# Side-chain replacements in a minibinder against a Sphingobium HTH domain-containing protein

Target, an HTH domain-containing protein from Sphingobium (possibly a single domain of it): MLNALFDRQQPMSVTELETHLRCTRRDLWAAIRHQHQLGNVRKDQPISLTASAHIAIAAGRLAGAMAVAA

Starting design, an 80-residue minibinder: SSFRRNFNAYSNLLTQLLADPKATEADVLAALEKKSDEIIESMERENGKLSPEAKAALKARVRPRINEAVQVVMNLKAAQ

Folding the sequences together gives this model.
Amino acid sequence: MLNALFDRQQPMSVTELETHLRCTRRDLWAAIRHQHQLGNVRKDQPISLTASAHIAIAAGRLAGAMAVAA
Amino acid sequence: SSFRRNFNAYSNLLTQLLADPKATEADVLAALEKKSDEIIESMERENGKLSPEAKAALKARVRPRINEAVQVVMNLKAAQ
Repeated sequence: MLNALFDRQQPMSVTELETHLRCTRRDLWAAIRHQHQLGNVRKDQPISLTASAHIAIAAGRLAGAMAVAA
Repeated sequence: SSFRRNFNAYSNLLTQLLADPKATEADVLAALEKKSDEIIESMERENGKLSPEAKAALKARVRPRINEAVQVVMNLKAAQ
């Protein structure tokens, strides 16, 4: 879910996320609730990442790209 | 760990760039490139010099992530 929202860089409806992730609506709402509790998504539709989640994913991808096998 | 250190460095930089109302897209790009070069230099001090080919490959791997991060910052600024 979070990678789809990040790659799109725009909010997604529950219907769009359900189609994109090929998951049940029940499982999708459970994931949205969990990510909202963690501060990663807004509770309002359309579903979007928080600013802090956007920054954290971008920073993680940068740091991950810097990883060199020992 | 080096991942945690690099994550924190990039996260702090992106937060600072977002908060700076005067930072242009070019400023954000330049800051991320500079930070990336600093991290590569630090890796070389700790682990030994990279060959020119290995450094070029590393920079090529990092470049798309830099472009994503620039867009994240500029999109978040536009939403303010």

The site is mostly helical and nonpolar, comprising the target's stretch from Ala51 to around Met66 and a patch formed by its Phe6, Asp7 and Gln9. Binder helix 1 lies along target residues Ile55 to Gly64, helix 2 meets target Met66, and helix 3 runs from there to the Phe6 patch. All structures and binding changes are computational predictions, not measurements.

## R61N

The predicted effect of R61N on binding, judged against the starting design, is neutral. Like the arginine it replaces in helix 3, asparagine hydrogen-bonds to the backbone of target Ala65, so this bond appears not to need a charge. The starting sequence remains the working design.

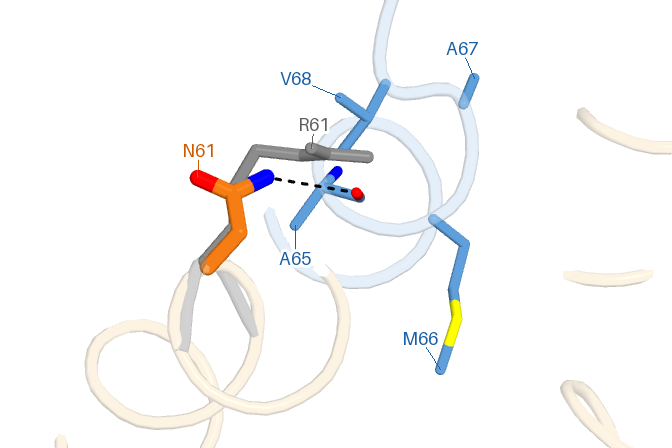
R61N beside target Ala65, Met66, Ala67 and Val68, with the old side chain gray, the new one orange and target residues blue. Here and below, any dashes link polar atoms that lie close in one sampled model; the description keeps to bonds found in a majority of the models.

## Q71L

With Q71L, modelled affinity is maintained. Glutamine and leucine alike only graze target Gln9 from helix 3, and the replacement is not kept.

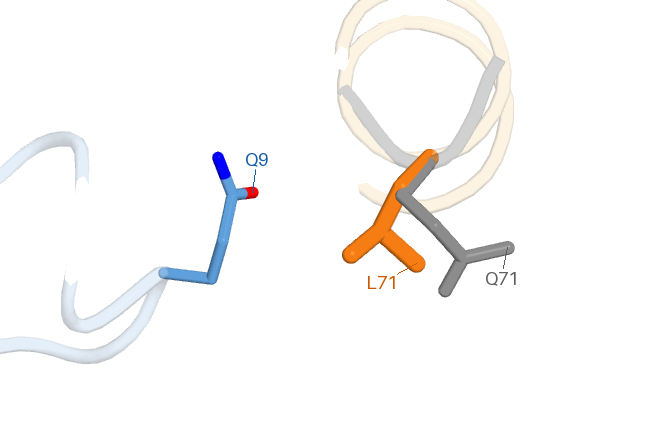
Q71L beside target Gln9.

## F7L

Should F7L be adopted, the target is expected to be held about as tightly. In helix 1, Phe7 covers target Ala56, Ala59 and Gly60, whereas leucine reaches only Ala59. The wider coverage seems dispensable, though the working design retains Phe7.

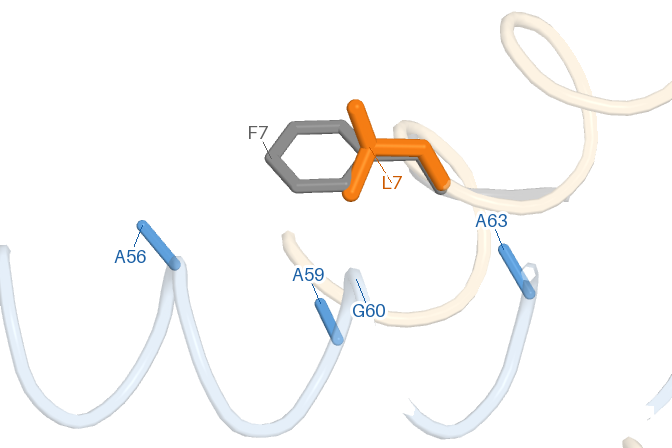
F7L with target Ala56, Ala59, Gly60 and Ala63.

## I66V

The computed effect of I66V is neutral. This helix 3 position hardly meets target Leu62 with or without isoleucine's extra carbon, and the variant is set aside.

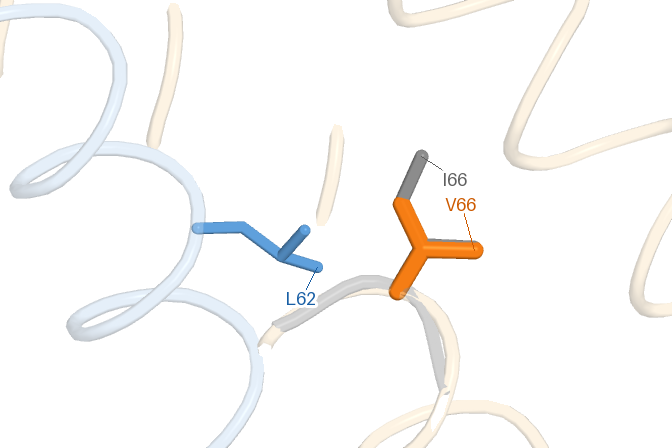
I66V beside target Leu62.

## Y10G, R61A and R65M

With Y10G, R61A and R65M, predicted affinity is maintained. Glycine gives up binder Tyr10's packing against target Ala59, Leu62 and Ala63, and alanine loses the hydrogen bond to target Ala65. Methionine rests on target Arg61 and Leu62, as binder Arg65 does. The contacts do not explain why the losses are tolerated, and the working design is unchanged.

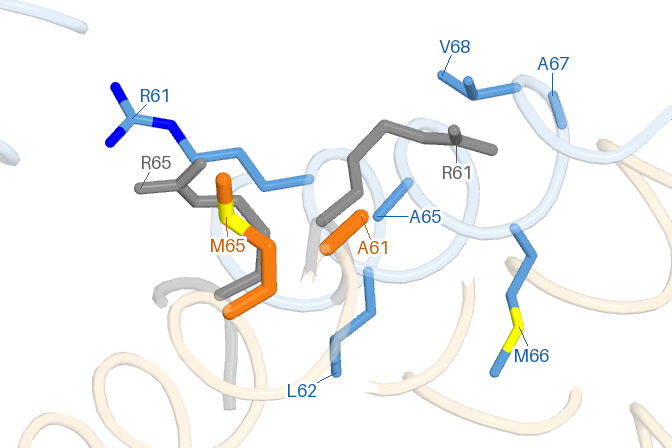
R65M and R61A with target Arg61, Leu62 and Ala65 through Val68.

## E68F

Should E68F be adopted, the target is expected to be held more tightly. In helix 3, Glu68 touches target Phe6 and forms a salt bridge with target Arg61, but also sits near the negative charge of target Asp7. Phenylalanine lies against Phe6, Asp7 and Gln9, while binder Arg65 gains a hydrogen bond to the backbone of target Arg61 and contact with target Ala65.

Relief of charge repulsion and broader packing probably outweigh the lost salt bridge. E68F enters the working design.

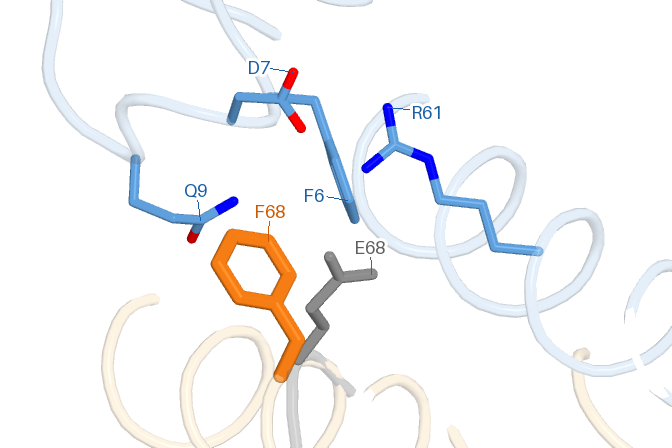
E68F with target Phe6, Asp7, Gln9 and Arg61.

## F3H, Y10F and L76V

The predicted effect of F3H, Y10F and L76V, judged against the working design, is an improvement. In helix 1, His3 keeps target Ala63 but releases Gly64, and Phe10 keeps target Ala59 and Leu62 while exchanging Ala63 for Met66. In helix 3, Val76 meets target Ala51 and His54 just as leucine does. Elsewhere, binder Leu18 gains target Ile55, and binder Arg65 loses its backbone hydrogen bond.

A ring without a hydroxyl may suit these nonpolar neighbors, but no replacement can be credited alone. All three are carried forward.

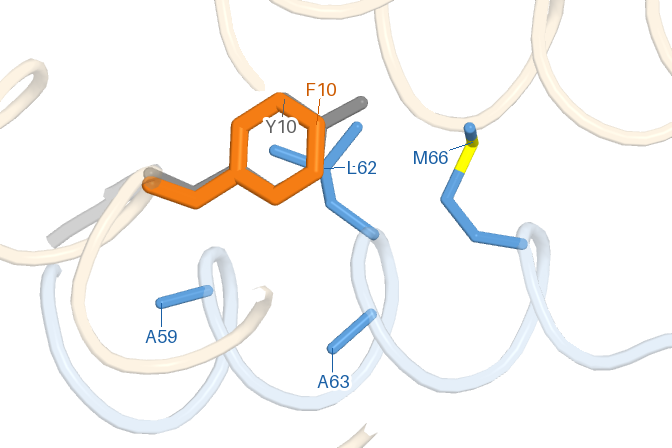
Y10F with target Ala59, Leu62, Ala63 and Met66.

## H3F, S36V and F68I

With H3F, S36V and F68I, modelled affinity worsens. Binder Phe3 regains target Gly64, Val36 in helix 2 settles against target Met66, and binder Phe10 adds target Ala63. However, binder Ile68 keeps only target Phe6, losing Asp7 and Gln9. Binder Leu18, Ile40 and Val72 also part from target Ile55, Met66 and Gln9, respectively.

The shorter reach at position 68 is a plausible cause, although it is not isolated. The variant is dropped.

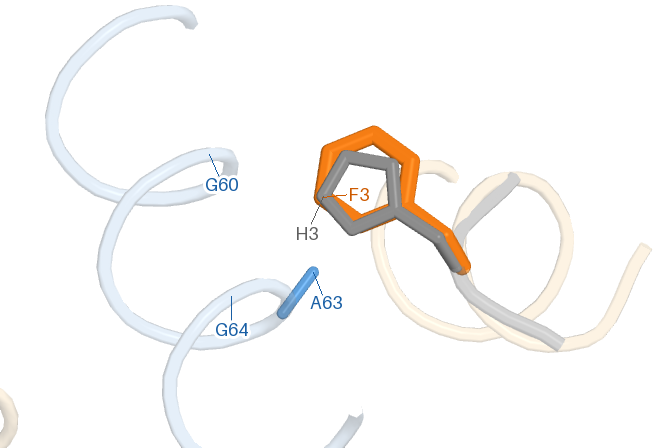
H3F with target Gly60, Ala63 and Gly64.

## M43Q

Should M43Q be adopted, binding is expected to stay about the same. In helix 2, methionine's contact with target Val68 gives way to a hydrogen bond from glutamine to the backbone of target Met66. The exchange appears even, and the binder keeps Met43.

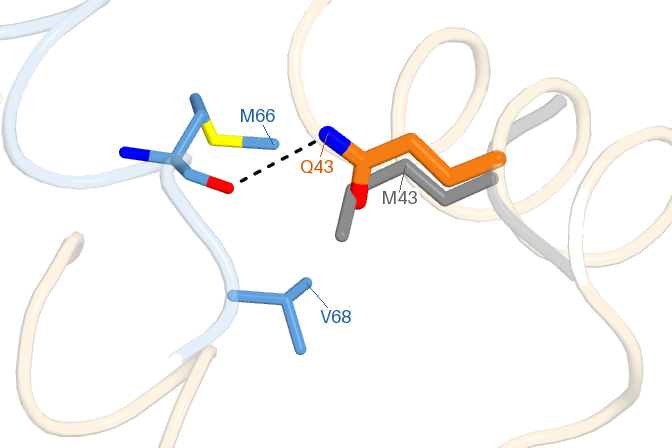
M43Q with target Met66 and Val68.

## F7Y, S11L and I66V

The computed effect of F7Y, S11L and I66V is neutral. In helix 1, Leu11 presses on target Ile55 and Ala59, which serine only skims, while Tyr7 loses target Ala56. Binder Val66 stays at the fringe of target Leu62. Binder Phe10 and Ala69 gain target Ala63 and Leu62, respectively, but binder Ile40 loses target Met66. Gains and losses may cancel, and none of the replacements is kept.

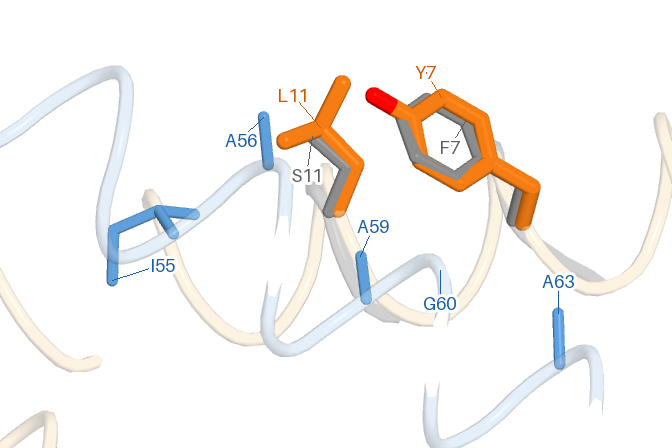
F7Y and S11L with target Ile55, Ala56, Ala59, Gly60 and Ala63.

## L14V, R65M and F68V

With L14V, R65M and F68V, predicted affinity falls. In helix 1, Leu14 spans target Ile55, Ala58 and Ala59, but valine reaches only Ile55. Binder Val68 retains target Phe6 without Asp7 or Gln9, and binder Val76 loses target Ala51. Binder Met65 lies against target Arg61, Leu62 and Ala65.

Because R65M also appears in an earlier neutral variant, the shortened side chains at 14 and 68 are the likelier causes. The working design stands.

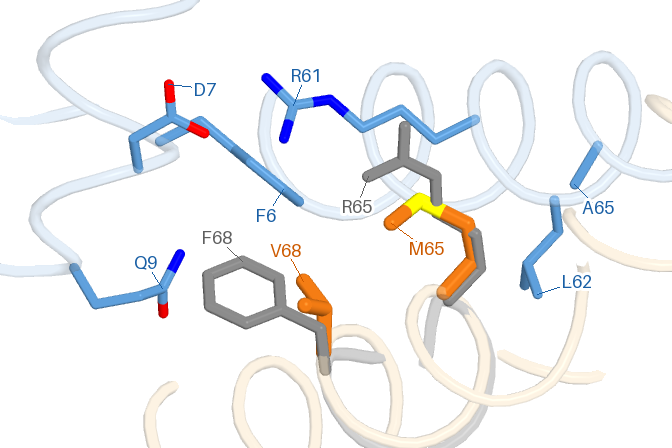
R65M and F68V with target Phe6, Asp7, Gln9, Arg61, Leu62 and Ala65.

## S11A

Should S11A be adopted, the target is expected to be held about equally tightly. Both small side chains merely brush target Ile55 and Ala59, suggesting that the hydroxyl adds little. The binder keeps Ser11.

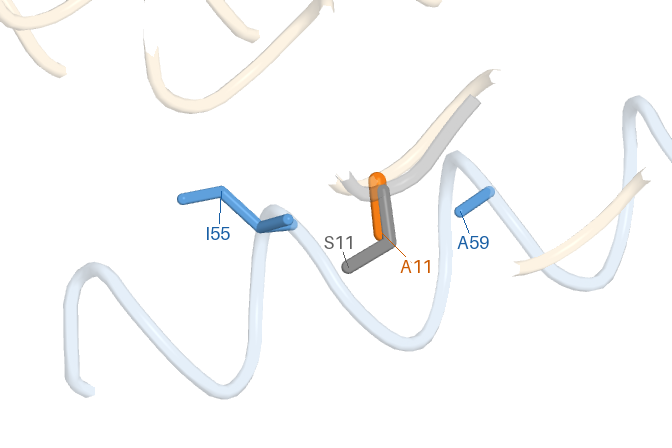
S11A with target Ile55 and Ala59.

## I39M, I40M and R65L

The modelled effect of I39M, I40M and R65L is neutral. The methionines in helix 2 take over the isoleucines' contacts with target Met66, leucine preserves those with target Arg61 and Leu62, and binder Phe10 adds target Ala63. These positions seem to accept different nonpolar shapes. The variant is not carried forward.

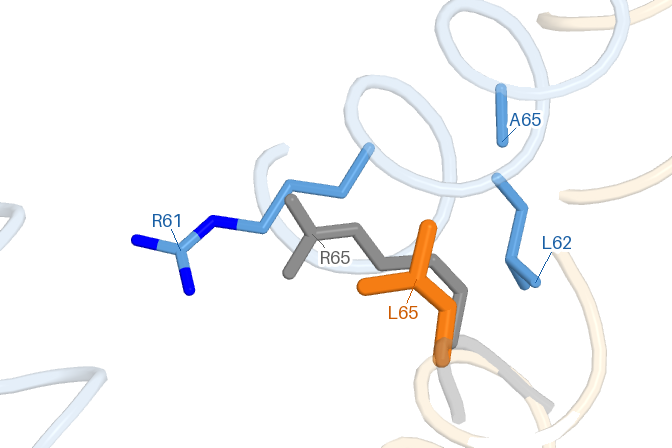
R65L with target Arg61, Leu62 and Ala65.

## S11F

With S11F, computed affinity is maintained. Unlike serine, the ring lies against target Ile55 and Ala56, and binder Phe10 again picks up target Ala63. The contacts leave the lack of benefit unexplained, and serine stays.

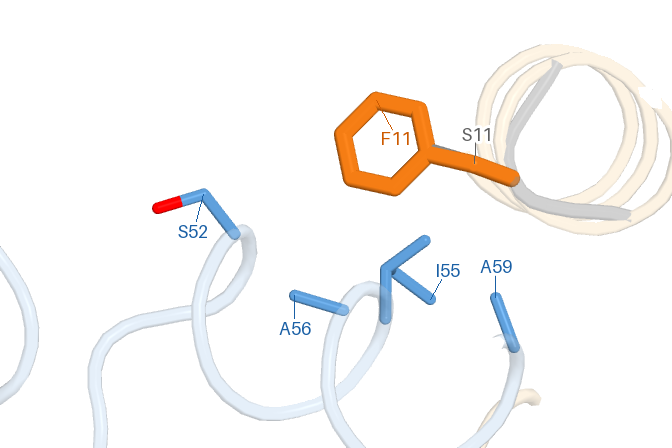
S11F with target Ser52, Ile55, Ala56 and Ala59.

## L18M, R61Q and R65A

Should L18M, R61Q and R65A be adopted, predicted binding would be much the same. Binder Met18 still meets target Ile55. Binder Gln61 preserves arginine's hydrogen bonds to the backbone of target Ala65 and Ala67, though not its packing. Alanine at binder position 65 keeps target Leu62 but loses target Arg61. Binder Ala69 gains target Leu62, while binder Val76 loses target Ala51.

Neither binder arginine appears essential, but the working design is left as it is.

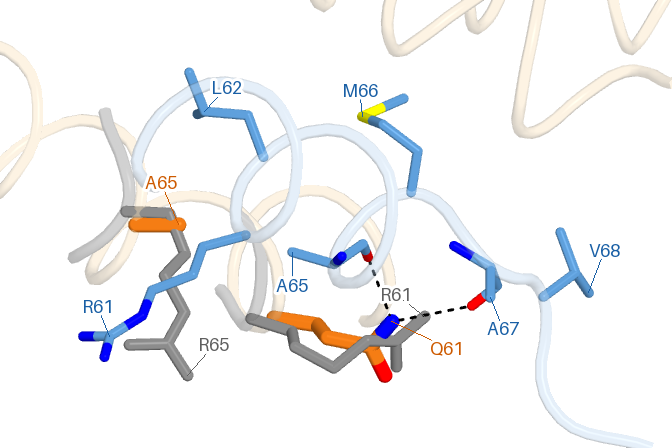
R61Q and R65A with target Arg61, Leu62 and Ala65 through Val68.

## L14G, I66M and Q80H

The predicted effect of L14G, I66M and Q80H is a reduction in binding. Glycine removes binder Leu14's packing against target Ile55, Ala58 and Ala59, leaving a faint touch on Ile55. Methionine at binder position 66 now engages target Leu62, and the binder's terminal His80 loses glutamine's marginal contact with target Ala51.

L14G is the likeliest cause, since glycine both strips nonpolar surface and tends to destabilize helices, but it is not tested alone. The variant is dropped.

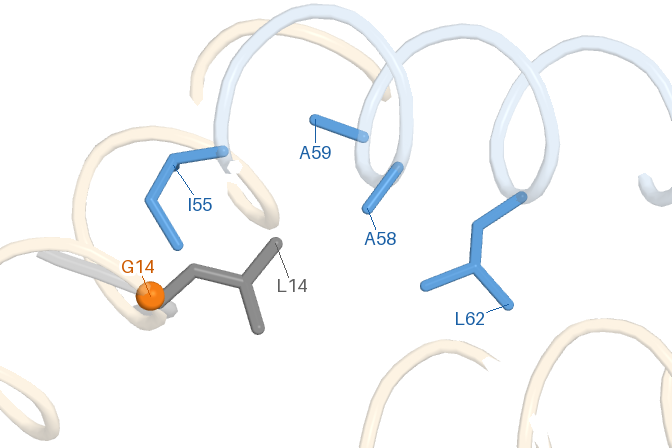
L14G with target Ile55, Ala58, Ala59 and Leu62.

## F7Y

With F7Y alone, modelled affinity is maintained. Tyrosine covers target Ala56, Ala59 and Gly60 as phenylalanine does, and binder Phe10 adds target Ala63. The hydroxyl seems to be accommodated without benefit, so the binder keeps Phe7.

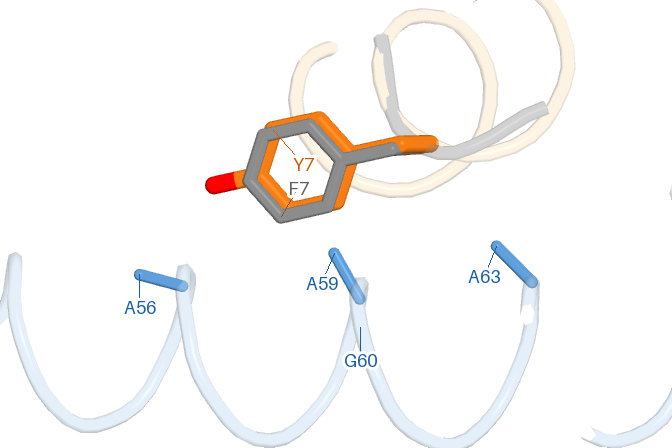
F7Y with target Ala56, Ala59, Gly60 and Ala63.

## H3Q, S36A and L58F

Should H3Q, S36A and L58F be adopted, the target is expected to be held about as tightly. Binder Gln3 loosens from target Ala63, binder Ala36 closes on target Met66, and Phe58 in helix 3 extends from Met66 to target Ala69 and Ala70. The binder's own Ala69 gains target Leu62, but its Ile40 loses target Met66 and its Arg61 loses the bond to target Ala67. These shifts may offset one another, and the variant is not kept.

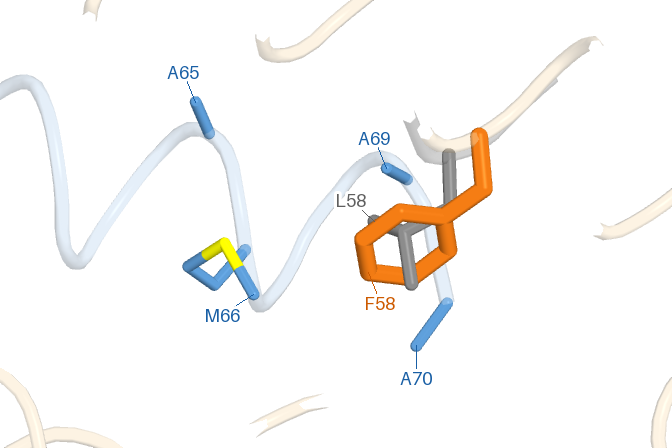
L58F with target Ala65, Met66, Ala69 and Ala70.

## The final design

The best design carries F3H, Y10F, E68F and L76V. It is predicted to bind far better than the starting design, and its interface is modelled with confidence.

Final sequence: SSHRRNFNAFSNLLTQLLADPKATEADVLAALEKKSDEIIESMERENGKLSPEAKAALKARVRPRINFAVQVVMNVKAAQ

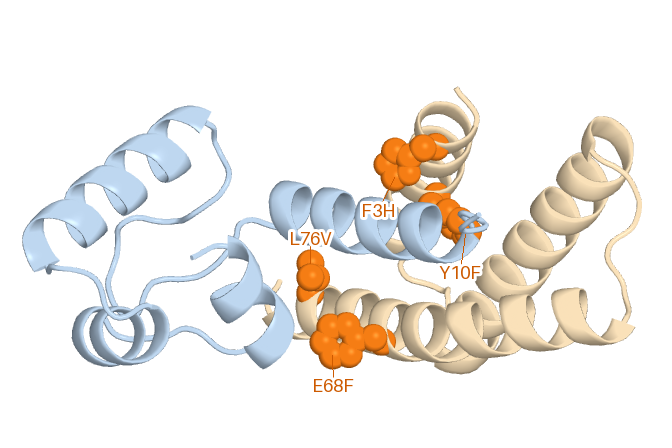
The final complex, with the target pale blue, the binder pale orange and side chains that differ from the start as orange spheres.

## What the target wants from a binder

The predictions favor nonpolar side chains with enough reach at particular binder positions. The clearest is phenylalanine at 68, across target Phe6, Asp7 and Gln9. Leucine at 14, over target Ile55, Ala58 and Ala59, also appears important, although that evidence comes from combined replacements. Binder His3, Phe10 and Val76 are favored as a set.

Other binder positions are more permissive. Position 7 accepts phenylalanine, tyrosine or leucine, and positions 39, 40 and 58 accept other bulky nonpolar residues around target Met66. Positions 61 and 65 need no positive charge, and extra bulk at 11 brings no predicted gain.

The predictions argue against glutamate at 68, next to target Asp7. Less directly, they argue against isoleucine or valine there, and against shrinking position 14 to valine or glycine.